The surface this nanobody covered was built mostly of helices, with acidic side chains along one stretch and arginines and hydrophobic residues nearby. It belonged to a carboxymuconolactone decarboxylase family protein from Actinomycetes.

The target sequence: MTTPTRPQADRPPFLDKTNPDVFAALGDVAGQVSDACEAAGLDRVDIELLNVAISQRNGCAYCTDLHTRRARKAGADQQLLDALPVWGESALFTDRQRAILDLGLTITSLPSPRRRRRAIRAGRRHLTVDQLAAVEWSAILMNAFNRVSIMSEHPVKRRSTPKNKG

The starting nanobody: QVQLQESGGGLVQAGGSLRLSCTYSGQPFFLYKLGWFRQAPGKERETVATIRWLDGSTQYADAVKGRFTISRDNAKDTVYLEMNSLKPEDTAVYYCASKDTDGGGWLYWNWGQGTQVTVSS

Here is the predicted structure of the unmutated complex.
Amino acid sequence: MTTPTRPQADRPPFLDKTNPDVFAALGDVAGQVSDACEAAGLDRVDIELLNVAISQRNGCAYCTDLHTRRARKAGADQQLLDALPVWGESALFTDRQRAILDLGLTITSLPSPRRRRRAIRAGRRHLTVDQLAAVEWSAILMNAFNRVSIMSEHPVKRRSTPKNKG
Amino acid sequence: QVQLQESGGGLVQAGGSLRLSCTYSGQPFFLYKLGWFRQAPGKERETVATIRWLDGSTQYADAVKGRFTISRDNAKDTVYLEMNSLKPEDTAVYYCASKDTDGGGWLYWNWGQGTQVTVSS
Repeated sequence: MTTPTRPQADRPPFLDKTNPDVFAALGDVAGQVSDACEAAGLDRVDIELLNVAISQRNGCAYCTDLHTRRARKAGADQQLLDALPVWGESALFTDRQRAILDLGLTITSLPSPRRRRRAIRAGRRHLTVDQLAAVEWSAILMNAFNRVSIMSEHPVKRRSTPKNKG
Repeated sequence: QVQLQESGGGLVQAGGSLRLSCTYSGQPFFLYKLGWFRQAPGKERETVATIRWLDGSTQYADAVKGRFTISRDNAKDTVYLEMNSLKPEDTAVYYCASKDTDGGGWLYWNWGQGTQVTVSS
């Protein structure tokens, strides 16, 4: 018995391949945002937690897989990542991390102006103006990359478990 | 991840010239910058020159401005450093580097193994 596969004709175009110059320009903006994060003194762990949270909210399997690995590389432990989908109910996150996550998810959902202003005020208690702006740009870009990957149906490859080589 | 391979280092007399080459391969999600860095014994690694992937704009350390030129050849996936008017203080291991990522977020420098440049008086 074989597992059904999706016919080739039904696959959407890979947006990053179909319009490579457009994608390259988006990548350059991401580079500049990364520079802004560094210049503002943001923590790589906090930005990758934000990237995972946004990707989980938008349902991007490719981006969730990628940024979970990057968060681990940056120093987030597995317990922290396990709690991330329910960060509001967990004591594992610092107040600064909570403000960053709230701000990025606010940008993702674009709620009422009152709610948006509340998120910005809470963010300013823990972030400088430059840090807050870089977090907002990071969240905007993660939403854009989520959409590219979701609409392109970028695959998540199963990674092999290392065993006896030889 | 991008693989980087430098070549072209060696021994040269002061006032001489060298051309370093770096081929890059592999699949980043996007490439933001390429560059050359150097590290002399007992010193921290320092930026020599960078080139922005999208528009080709360049930046140089003050110590090499006017003497060194970074360039790229996209058809060969190669970045170059033309080094002219070399001085003994340019003696260092020179590293090719790329600032890239496979999917947004915080970009990382990916380093080659380095090539030795020695400038004798």

Numbering runs sequentially along each chain, without an antibody scheme. Every structure and every shift in binding came from computation, not experiment.

At the outset, the binder's CDR1 and CDR2 lay along the target from F23 to D35, while CDR3 reached target E38, R44, H67 and R70. Each round mutated the best design so far, which we'll call the template.

## Round 1

L54V+G103F+G105R was predicted to diminish binding. In CDR2, the shorter valine lost target A25. In CDR3, F103 traded a backbone hydrogen bond to target H67 for packing against F23, Y62, F145, V148 and H154, while R105 only grazed the surface. Either neighboring mutation may have outweighed that new packing. The starting design remained the template.

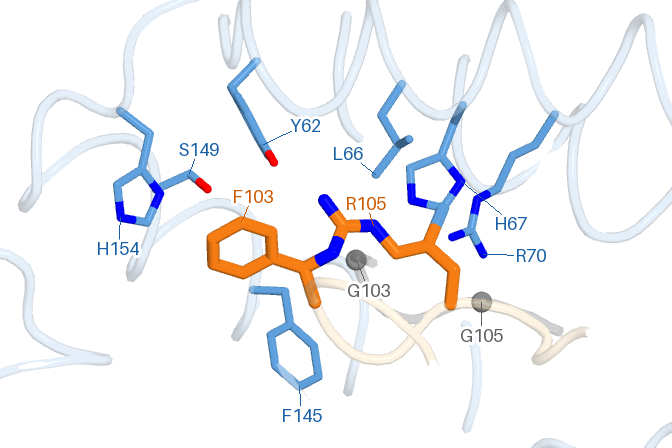
G105R and G103F near target Y62, H67 and F145, with old side chains gray, new ones orange and target residues blue. Throughout, dashed lines are the polar contacts of just the one model drawn; the discussion ignores those that don't recur across predictions.

## Round 2

K99E+T101I+G103A brought a large predicted loss, and the variant could not be placed reliably. Binder K99 had formed salt bridges with target D35 and E38, so a glutamate there would probably be repelled. Isoleucine also lacked the hydroxyl suited to T101's hydrogen bond with target R70.

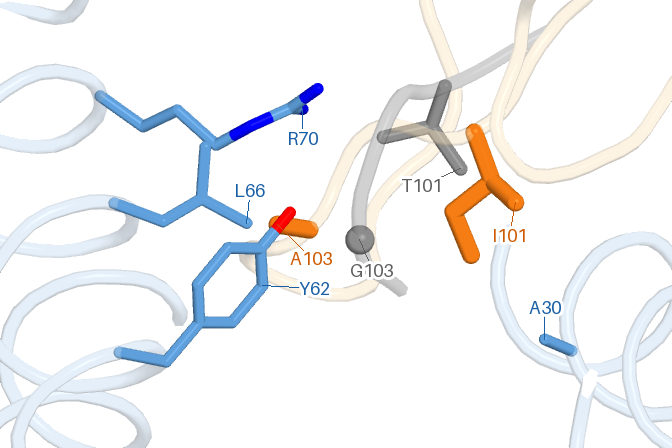
G103A and T101I laid onto the earlier pose, near target Y62, L66 and R70.

## Round 3

G105T+W106Y+Y108E was predicted to bind more tightly and became the template. Where glycine had hardly made contact, T105 hydrogen-bonded to target N51 and S138 and packed against L141, a plausible fit for its hydroxyl and methyl groups. Y106 kept most of the tryptophan's packing and bonded to the backbone of target L42. E108, like the tyrosine before it, rested against target R44.

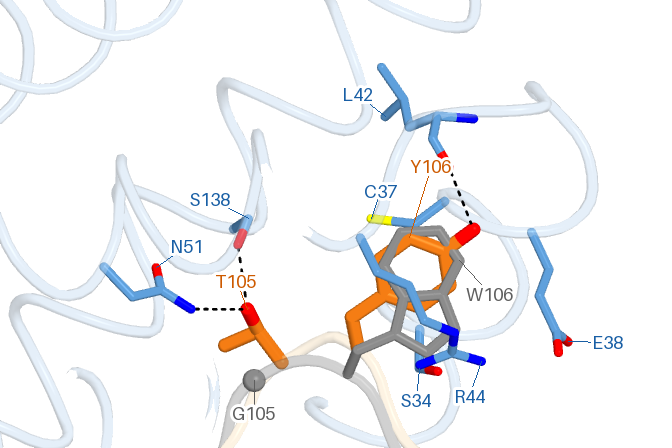
W106Y and G105T among target E38, L42, R44, N51 and S138.

## Round 4

D102N+Y106R was far inferior by the score. Neutralizing binder position 102 removed its salt bridge to target R70, and R106 put a positive charge beside target R44. Both changes probably hurt the electrostatic fit.

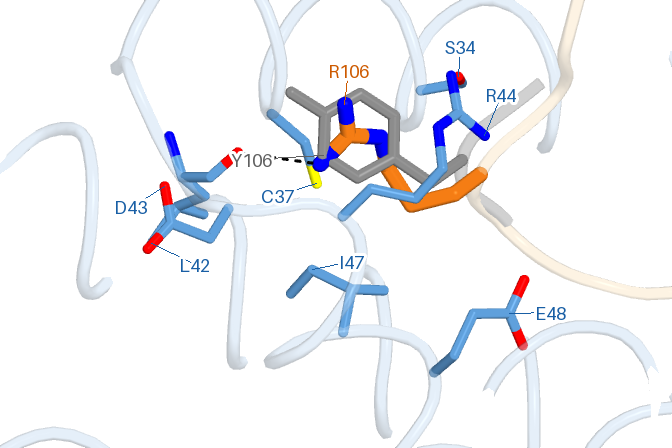
Y106R beside target C37, L42, R44 and I47.

## Round 5

R52I+L54Q+T105G was predicted to bind much more weakly. Isoleucine could not replace the CDR2 arginine's salt bridge to target D28, and Q54 lost target A25. Returning position 105 to glycine gave up the threonine's packing and its bonds to target N51 and S138, although binder G104 picked up a backbone bond to N51.

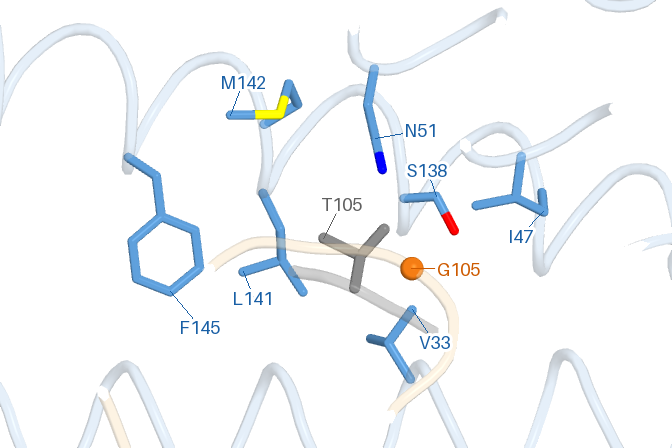
T105G near target N51, S138 and L141.

## Round 6

F30M+G104D+L107D was predicted to diminish binding sharply. No trustworthy pose emerged, so we can only reason from the old contacts. Binder F30 had packed against target F23, G27 and F145, G104 had sat near F145, and L107 had leaned on S34. Two new charges in these mostly uncharged surroundings may have been costly.

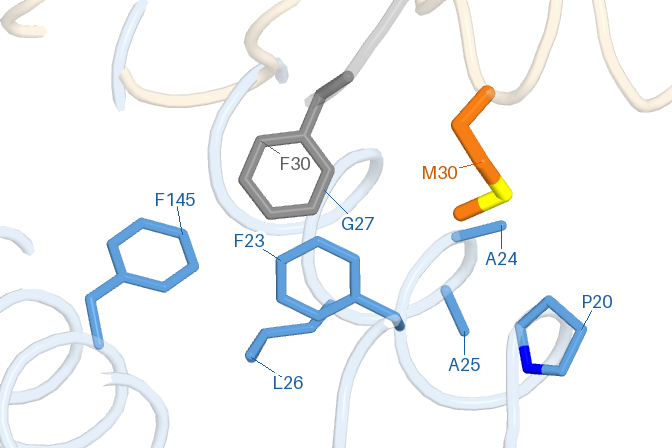
F30M laid onto the earlier pose, near target F23, G27 and F145.

## Round 7

G103L+G104L+E108K gave a large predicted loss. L103 touched target L66 but lost the backbone bond to H67, L104 made little contact, and K108 left target R44, perhaps repelled by it. Binder T105 also lost its bonds to target N51 and S138, suggesting that the loop had been displaced.

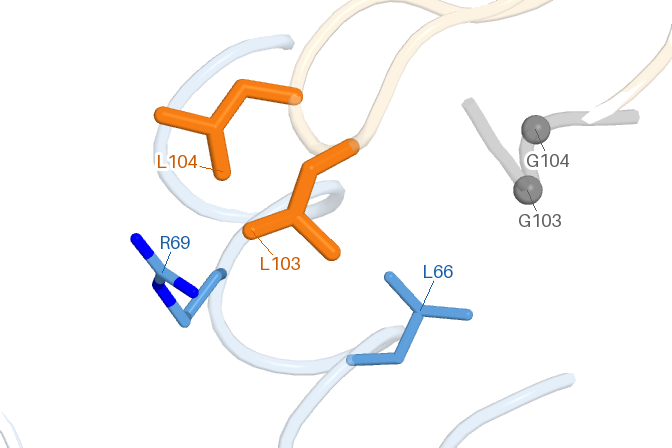
G103L and G104L near target L66 and R69, with the old binder laid onto the new pose.

## Round 8

L54K+D102E+T105V was inferior by the score. K54 gained a salt bridge to target D28 but left A24 and A25. E102, despite keeping its charge, lost the bridge to target R70. V105 packed much as threonine had, but without a hydroxyl it could not bond to target N51 and S138. Similar shape or charge was apparently not enough.

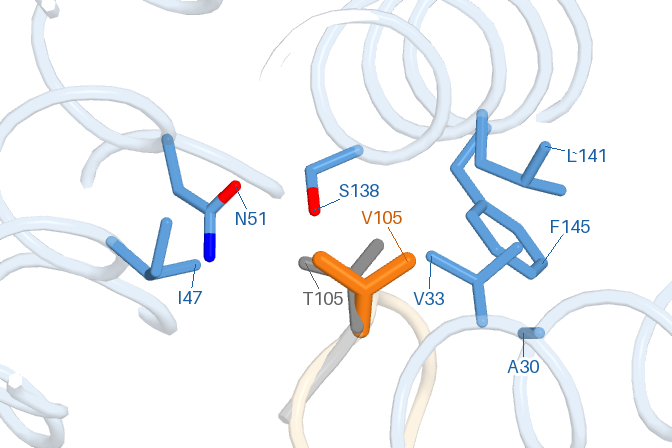
T105V near target N51, S138 and L141.

## Round 9

F30T+G103F was predicted to boost binding and was carried forward. The smaller T30 kept target F23 but released G27 and F145. F103 settled against target F23, Y62, F145, V148 and H154, this time retaining the backbone bond to H67, unlike in round 1. Since both phenylalanines could reach target F145, removing one may have made room for the other.

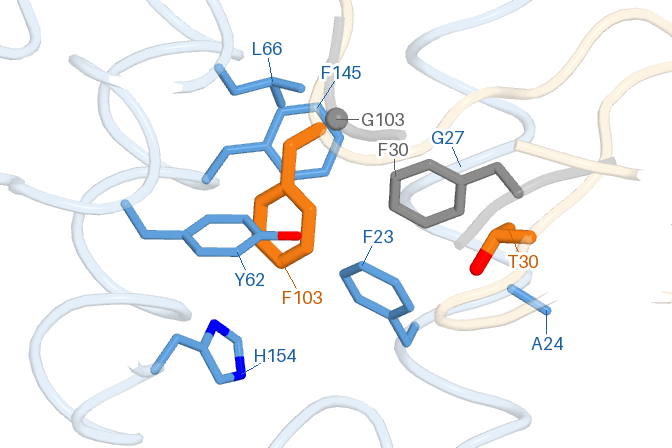
G103F and F30T around target F23, Y62, F145 and H154.

## Round 10

T105G+Y106W+E108Y, which undid round 3, was predicted to bind more weakly. G105 lost the bonds to target N51 and S138, and W106 packed like the tyrosine but lacked its bond to the target's L42 backbone. Y108 still touched target R44. The trio from round 3 thus appeared useful alongside F103 too.

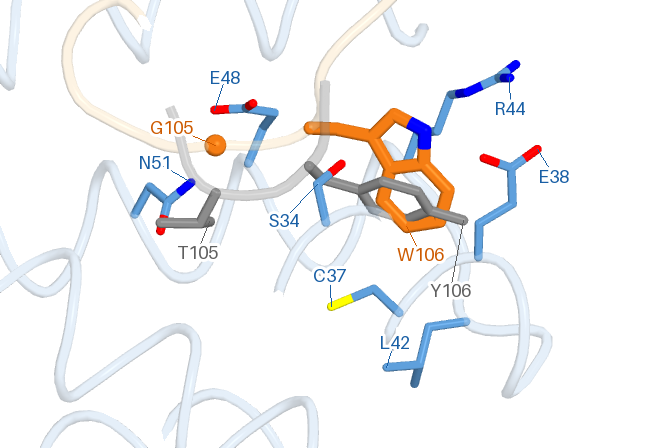
Y106W and T105G among target E38, L42, R44 and N51.

## Round 11

P28T+F29L+L34I, all in CDR1, was superior by the score and became the template. L29 packed against target P20 and F23, where the phenylalanine had by then lost steady contact. Binder positions 28 and 34 had no lasting contacts before or after, so any contribution was presumably indirect. Elsewhere, binder K33 regained a salt bridge to target D35, and T101 engaged target F145 and the G27 backbone.

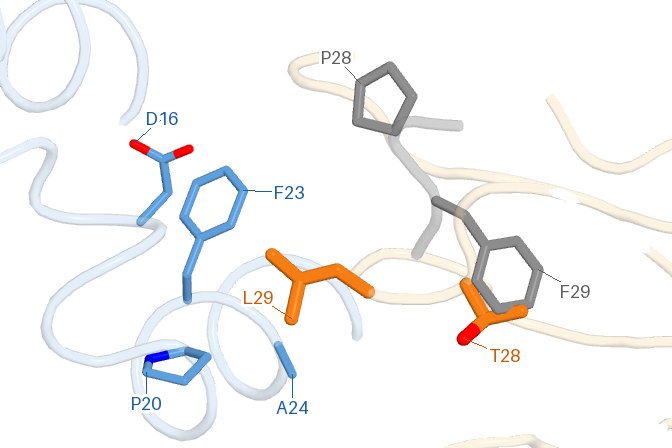
F29L and P28T near target P20 and F23, with the old binder laid onto the new pose.

## Round 12

R52K+F103W+Y106R led to a large predicted loss. K52 preserved the bridge to target D28, and W103 touched more of the target than phenylalanine had. R106 paired with target E38 but again sat close to R44. That repulsion, or binder contacts lost at T101 and T105, may have outweighed the added packing.

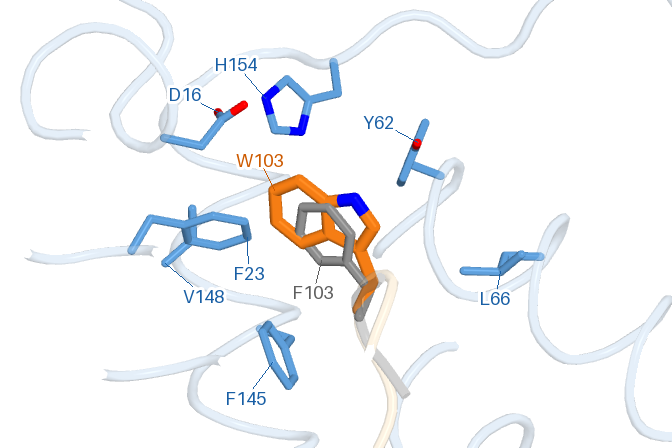
F103W among target D16, F23, Y62, L66 and F145.

## Round 13

T30K+Y32I+F103S was far inferior by the score. K30 left target F23, and I32 lost the tyrosine's hydrogen bond to target D35 and its packing on D28 and Q32. S103 kept the backbone bond to target H67 but packed only against F145. Removing two aromatic rings probably left too little surface buried.

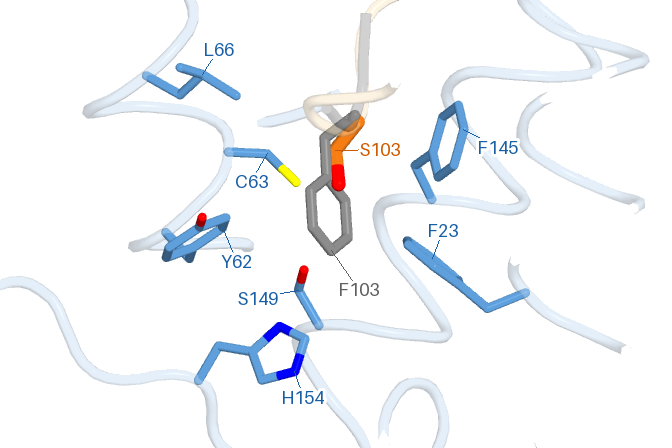
F103S near target F23, Y62, F145 and H154.

## Round 14

Y32S+R52K+E108T was predicted to bind far more weakly. K52 still paired with target D28, and T108 still touched target R44. S32, however, merely brushed target G31, where tyrosine had stretched from D28 to D35. That missing ring was the likeliest cause, though it was not tested alone.

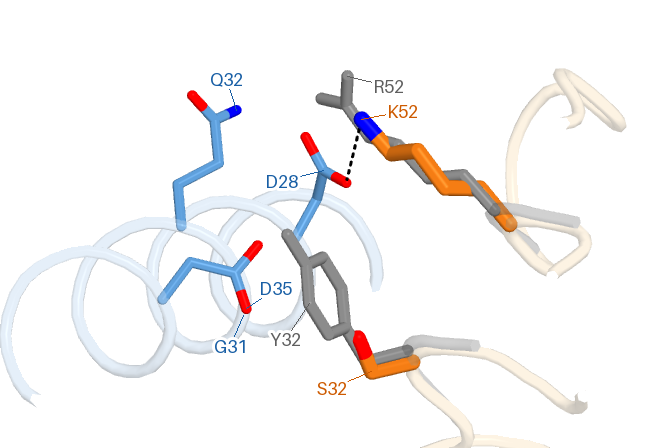
Y32S and R52K facing target D28, G31, Q32 and D35.

## Round 15

F103V+T105F was predicted to diminish binding greatly. V103 lost target F23 and H154. F105 packed widely, reaching target M142 and F145, but gave up the hydrogen bonds to S34, N51 and S138. Extra hydrophobic contact seemed a poor substitute at this partly polar site.

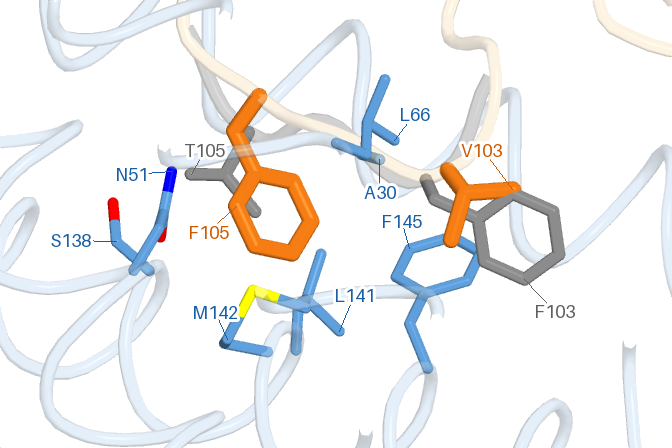
T105F and F103V near target N51, L66, S138 and F145.

## Round 16

Y32R+Y106K produced a large predicted loss, with no dependable pose. Both tyrosines had combined broad packing with a hydrogen bond, to target D35 and the L42 backbone respectively. Flexible, charged side chains probably could not do the same, and K106 risked repelling target R44.

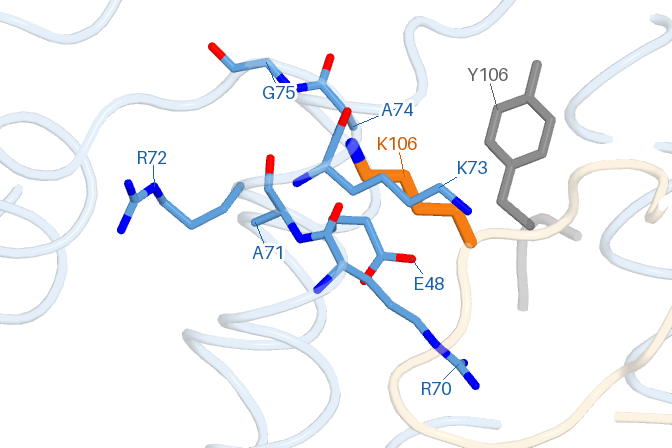
Y106K laid onto the earlier pose, with target E48, R70 and K73.

## Round 17

L29F+F103L+Y106W was inferior by the score. F29 kept target P20 but lost F23, and L103 held the aromatic patch except for H154. W106 packed broadly without the tyrosine's hydrogen bonds to target L42 and R44. These conservative swaps seemed to preserve the general fit while shedding specific contacts.

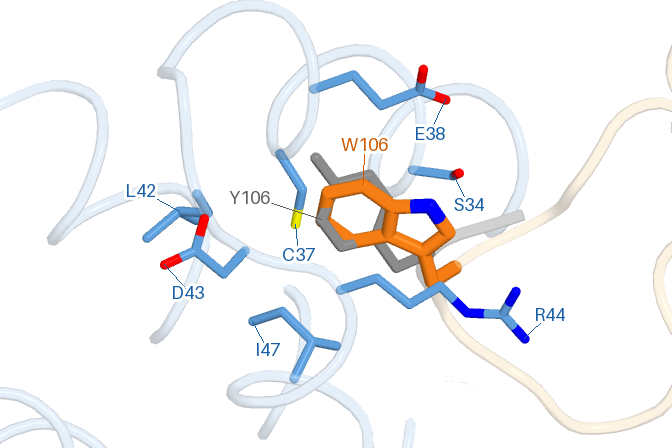
Y106W among target C37, E38, L42, R44 and I47.

## What this target wants

The best design came from round 11 and carried P28T+F29L+F30T+L34I+G103F+G105T+W106Y+Y108E. It was far superior to the start by the score, with a confidently modelled interface.

Its sequence: QVQLQESGGGLVQAGGSLRLSCTYSGQTLTLYKIGWFRQAPGKERETVATIRWLDGSTQYADAVKGRFTISRDNAKDTVYLEMNSLKPEDTAVYYCASKDTDFGTYLEWNWGQGTQVTVSS

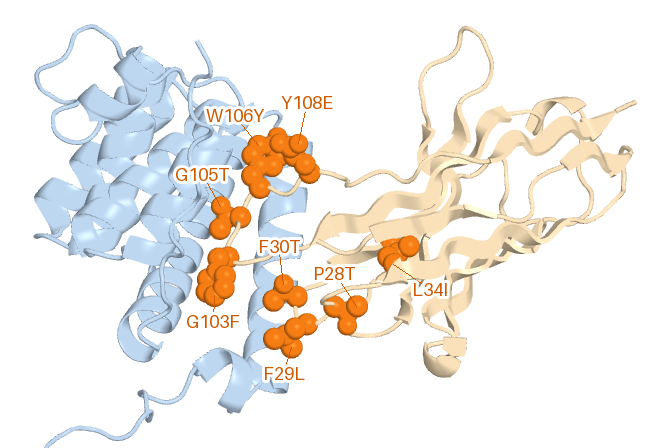
The final complex, with the target pale blue, the binder pale orange and side chains that differ from the start as orange spheres.

Mutations always came in groups, so individual roles remain inferences. The predictions favor a CDR3 with phenylalanine at 103 against target F23, Y62 and F145, a small hydroxyl-bearing threonine at 105 for target N51 and S138, and tyrosine at 106 between target C37 and I47. In CDR1, they favor tyrosine at 32 reaching target D35, with leucine at 29 and a compact residue at 30 beside target F23.

They also favor matched charges: binder R52, K33 and K99 facing target D28, D35 and E38, and binder D102 facing target R70. They argue against positive residues at 106 or 108 near target R44, an acid at 99, replacing binder G104 or Y32, and trading hydrogen bonds for bulk alone.